# A nanobody against a bacterial ParE-like toxin domain-containing protein

Target sequence: MKSSTTQRFRERLAALPERIQREARESYRLFLTAPHSSSLRFKRVNRKRPYYSARVGRNYRVLGMLEDVTINWFWIGPHDEYDRLVAALN

Starting nanobody, numbered sequentially along the chain: EVQLVESGGGLVQPGGSLRLSCAASGFTFSFYDMSWVRQAPGKGLEWIGRILNGGGTIYNPSLQSLVTISRDNSKNTLYLQMNSLRAEDTATYYCARESIVTDKLEYWGQGTTVTVSS

All structures and binding effects described here are computed, not measured.

## The loops facing the target's helices and strands

The binder's D103 lies against target T6, Q7 and R8, hydrogen-bonding to the Q7 and R8 backbone and forming a salt bridge with R8. Does D to L at position 103 improve binding over the starting design?

No, predicted binding declines sharply, and no reliable pose emerges. Leucine's side chain offers neither charge nor hydrogen bonds, which probably explains the loss.

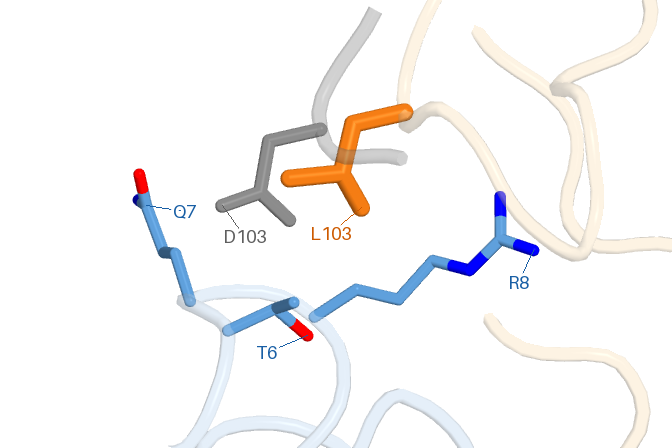
D to L at position 103, with the old side chain gray, the new one orange and target T6, Q7 and R8 blue. The close-ups each come from a single predicted structure, whose polar contacts are dashed; the text counts only contacts that most of the models share.

Binder L52 grazes target E11, R12 and A15, while binder I100 rests on target F74 and L85. With L to F at position 52 and I to F at position 100, is the variant a weaker or stronger partner?

Weaker, the prediction suggests. F52 settles against target R8, E11 and R12, and F100 adds target L89. Binder F31 shifts from target R84 to L85, and binder T102 gains a backbone hydrogen bond with R8. These contacts do not readily explain the decline.

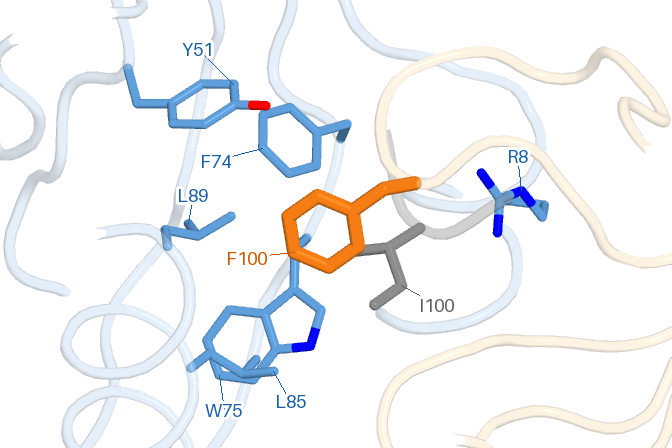
I to F at position 100, near target F74, L85 and L89.

Binder F31 leans on target R84. Does F to H at position 31 give tighter binding than the running best?

No, modelled binding is weaker. H31 keeps no steady contact, although binder T102 gains a backbone hydrogen bond with target R8. The more polar ring may pack less well along arginine's hydrocarbon stem.

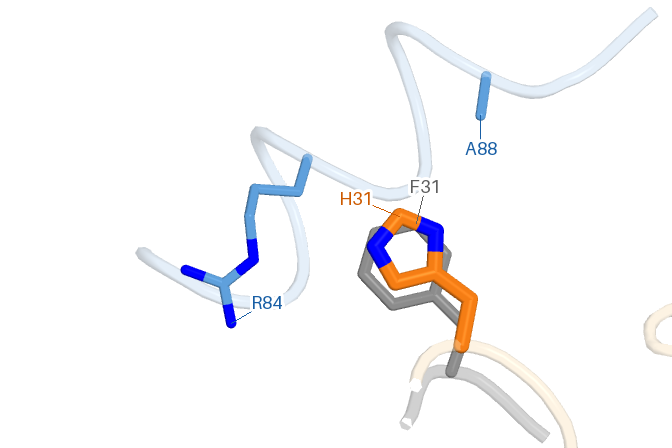
F to H at position 31, beside target R84 and A88.

Between the binder's hydrophobic I100 and acidic D103, V101 covers target Y51, M65 and F74. Do I to S at position 100, V to M at 101 and D to Y at 103 make a weaker binder?

Yes, far weaker in the prediction, with no dependable pose. Lost packing and lost charge may both contribute.

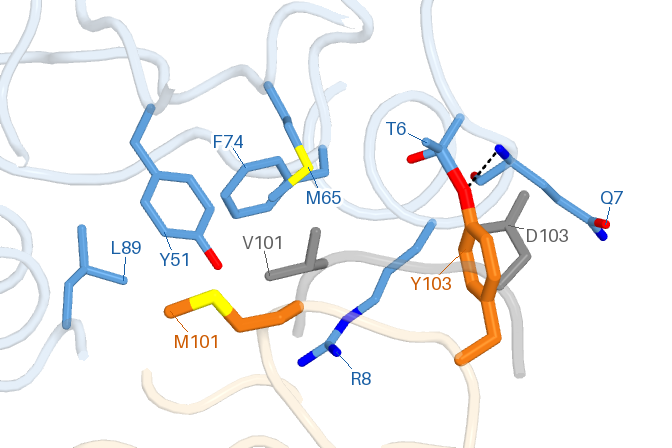
D to Y at position 103 and V to M at 101, with target R8, Y51, M65 and F74.

Is binding preserved, improved or reduced after F to W at position 31, which replaces the ring lying against target R84?

Greatly reduced, by computation, and the binder's placement becomes uncertain. Tryptophan may be too bulky here.

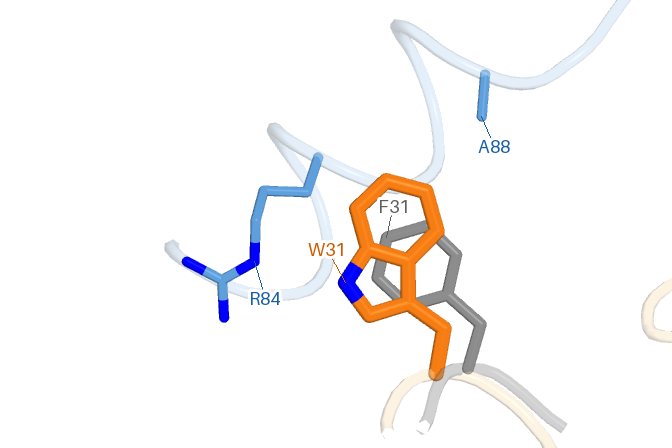
F to W at position 31, beside target R84 and A88.

## Around target R8 and R12

Binder I100 meets target F74 and L85, and binder D103 pairs with target R8. Do I to D at position 100 and D to N at 103 improve binding?

No, predicted binding falls steeply, leaving no trustworthy pose. Placing a charge against a hydrophobic patch and neutralizing a salt bridge are both plausible causes.

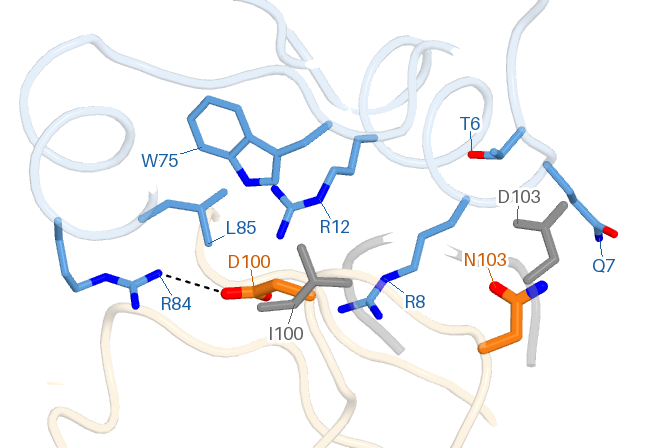
I to D at position 100 and D to N at 103, with target R8, R12 and L85.

Binder D33 and E98 form salt bridges with target R12 and R8 respectively, and binder T102 brushes R8. Do D to Q at position 33, E to W at 98 and T to S at 102 make a weaker or stronger partner?

Much weaker, it is predicted, and no clear binding mode appears. Removing the acids that face both arginines is a likely cost.

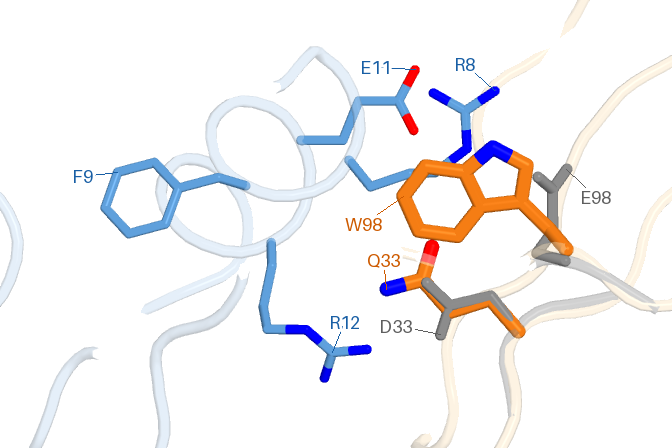
D to Q at position 33 and E to W at 98, overlaid on the earlier pose near target R8 and R12.

The binder's D33 pairs with target R12, and its E98 and D103 with target R8. Does a variant with D to E at position 33, E to W at 98 and D to H at 103 bind more tightly?

No, computed binding is far weaker and the pose unresolved. Position 33 stays acidic, so suspicion falls on R8's lost partners, though no substitution is isolated.

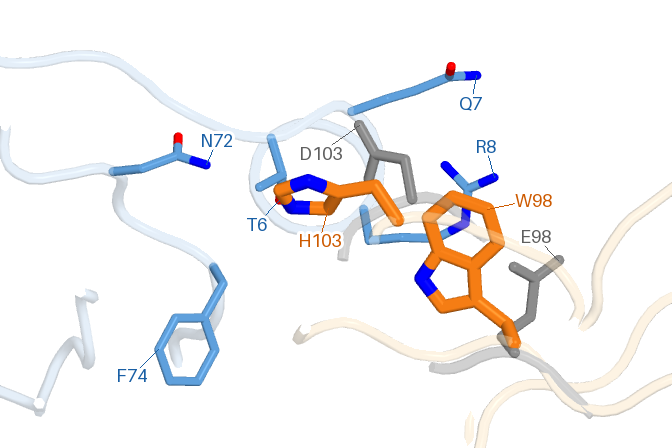
D to H at position 103 and E to W at 98, overlaid on the earlier pose near target Q7, R8 and F74.

Binder R50 forms a salt bridge with target E11 while lying against the like-charged target R8. Binder D33 meets target R12, and binder I100 target F74 and L85. Do D to Q at position 33, R to L at 50 and I to L at 100 weaken binding?

Yes, severely in the prediction, with no credible pose. Any relief of repulsion seems outweighed by the lost salt bridges or altered packing.

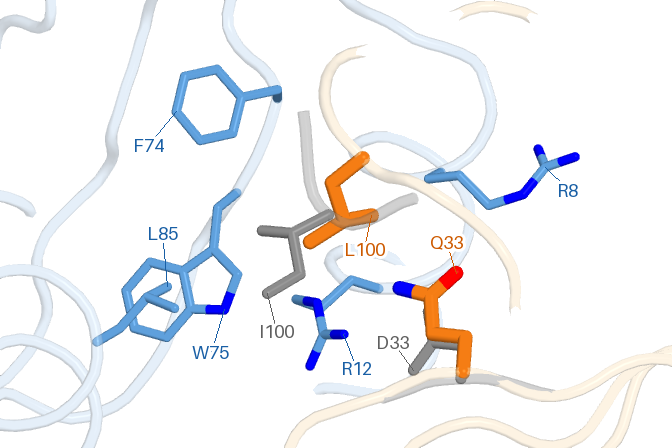
I to L at position 100 and D to Q at 33, overlaid on the earlier pose near target R12, F74 and L85.

Binder N53 hydrogen-bonds to target R12, while binder E98 pairs with target R8 and T102 skims it. Is binding preserved, improved or reduced after N to V at position 53, E to K at 98 and T to V at 102?

Predicted binding is heavily reduced, and the complex is poorly defined. Lysine probably repels R8, and valine cannot replace asparagine's hydrogen bond.

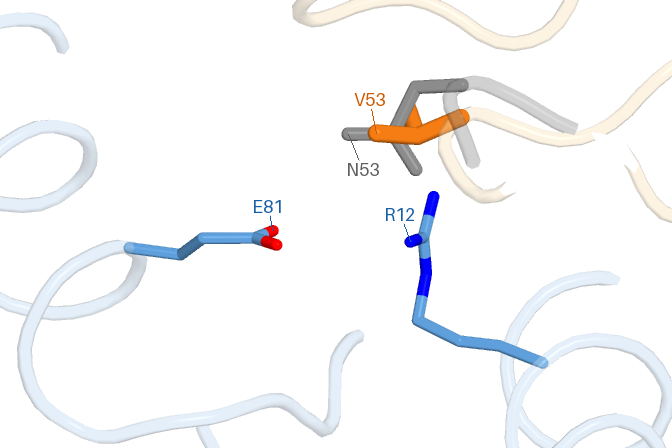
N to V at position 53, overlaid on the earlier pose near target R12 and E81.

Binder I100 contacts target F74 and L85, and binder D103 holds target Q7 and R8. Do I to F at position 100 and D to G at 103 improve binding?

No, modelled binding drops greatly, without a settled pose. An earlier variant containing F100 kept its pose, which points toward the missing aspartate.

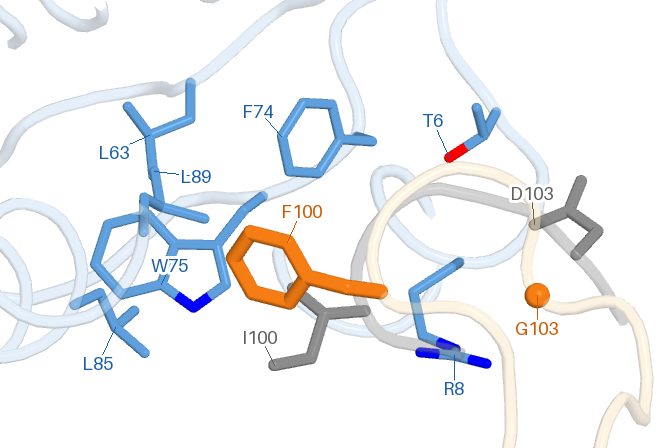
I to F at position 100 and D to G at 103, with target R8, F74 and L85.

## The CDR3 loop near target M65 and E67

The running best is still the starting design, whose T102 only grazes target R8. Does T to K at position 102 make a weaker or stronger partner?

Stronger, the prediction indicates, and this variant becomes the running best. K102 lightly touches target M65 and E67, so attraction to the glutamate may help.

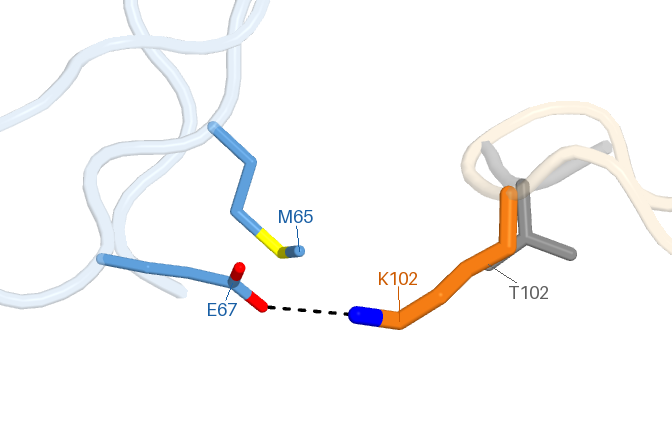
T to K at position 102, beside target M65 and E67.

With binder K102 now brushing target M65 and E67, does K to G at position 102 tighten binding?

No, predicted binding is far weaker, so lysine stays. G102 grazes target R8. Binder V101 loses target Y51, and binder D103 loses target T6 and its hydrogen bond to Q7. Binder D33 gains a salt bridge with target R8, and binder L52 meets target R12. Besides removing the charge, glycine may loosen the loop that positions its neighbors.

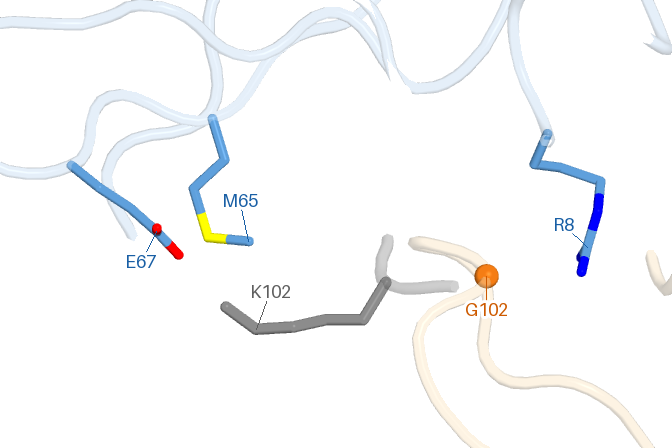
K to G at position 102, with target R8, M65 and E67.

## Along the target's helices

In the running best, binder F31 lies against target R84, L85 and A88. Does F to G at position 31 make a weaker binder?

Yes, weaker by prediction. G31 has no lasting contact, presumably because no side chain remains to reach the helix.

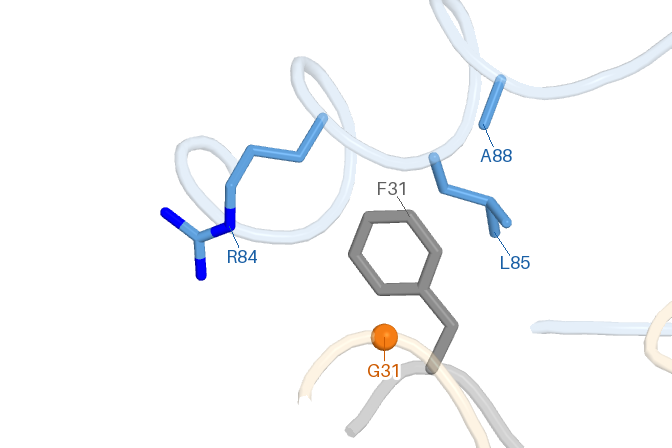
F to G at position 31, with target R84, L85 and A88.

Binder F31 covers that same patch, and binder E98 both rests on and pairs with target R8. Is binding preserved, improved or reduced after F to L at position 31 and E to D at 98?

Improved, as computed, and both substitutions join the running best. L31 touches only R84, and D98 keeps the salt bridge without the packing. Smaller residues of similar chemistry may fit more comfortably, but the contacts neither explain the gain nor show which substitution supplies it.

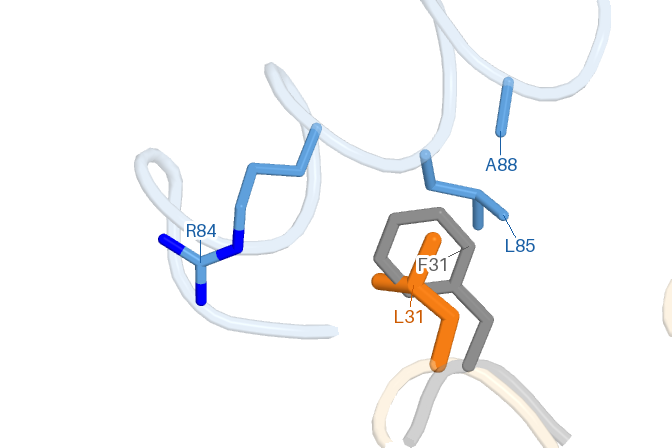
F to L at position 31, with target R84, L85 and A88.

Binder N53 now hydrogen-bonds to target R12 and E81, while binder K104 and L105 scarcely reach target R8. Do N to S at position 53, K to D at 104 and L to M at 105 improve on the running best?

No, predicted binding declines. S53 keeps R12 but loses E81. At R8, D104 adds a backbone hydrogen bond, binder D98 adds packing and M105 remains marginal. The lost E81 bond may matter, as may the charge reversal at 104.

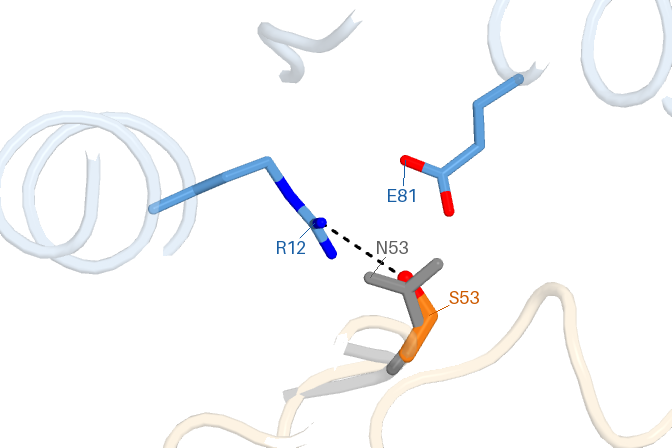
N to S at position 53, beside target R12 and E81.

Binder D33 pairs with target R12, binder N53 bonds to target R12 and E81, and binder G56 makes no steady contact. Do D to E at position 33, N to T at 53 and G to T at 56 make a weaker or stronger partner?

Stronger, it is predicted, and all three are kept. E33 retains the salt bridge and now lies along R12, despite approaching the like-charged target E11. T53 keeps only the E81 bond, T56 rests on target A15, and binder I100 gains a backbone hydrogen bond with R12. The added packing may help, but no substitution can be credited alone.

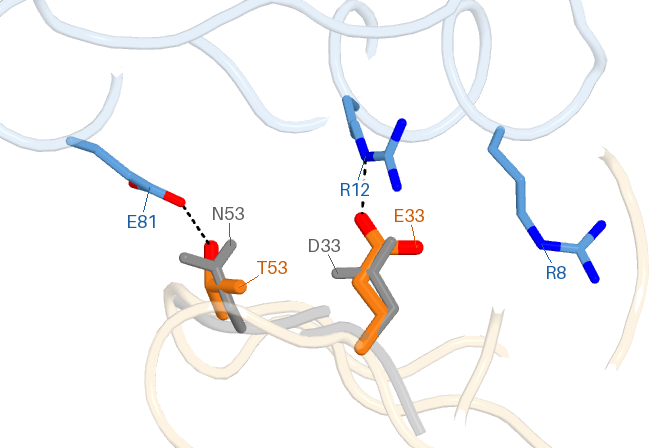
D to E at position 33 and N to T at 53, with target R8, R12 and E81.

## What the target wants from a binder

The overall best carries L31, E33, T53, T56, D98 and K102. It has a well-defined modelled interface and is predicted to bind far better than the start.

Final sequence: EVQLVESGGGLVQPGGSLRLSCAASGFTFSLYEMSWVRQAPGKGLEWIGRILTGGTTIYNPSLQSLVTISRDNSKNTLYLQMNSLRAEDTATYYCARDSIVKDKLEYWGQGTTVTVSS

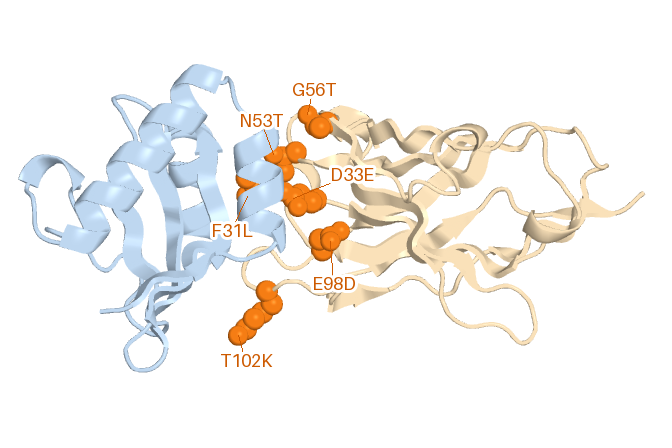
The final complex, with the target pale blue, the binder pale orange and side chains that differ from the start as orange spheres.

The predictions favor acidic binder residues facing the target's arginines: aspartates at 98 and 103 for R8, and an acid at 33 for R12. They also favor keeping the branched hydrophobic I100 and V101 over target Y51, M65, F74 and L85, although these are only changed alongside other positions. Lysine is preferred at 102, where it forms a salt bridge with target E67 in the final model, much as binder R50 does with target E11.

Around these, the favored design places a medium-sized nonpolar residue at 31 against target R84, a hydrogen-bond donor at 53 toward target E81, and threonine at 56 on target A15. The predictions argue against removing or reversing the acidic charges, against glycine at 102, and against glycine, histidine or tryptophan at 31.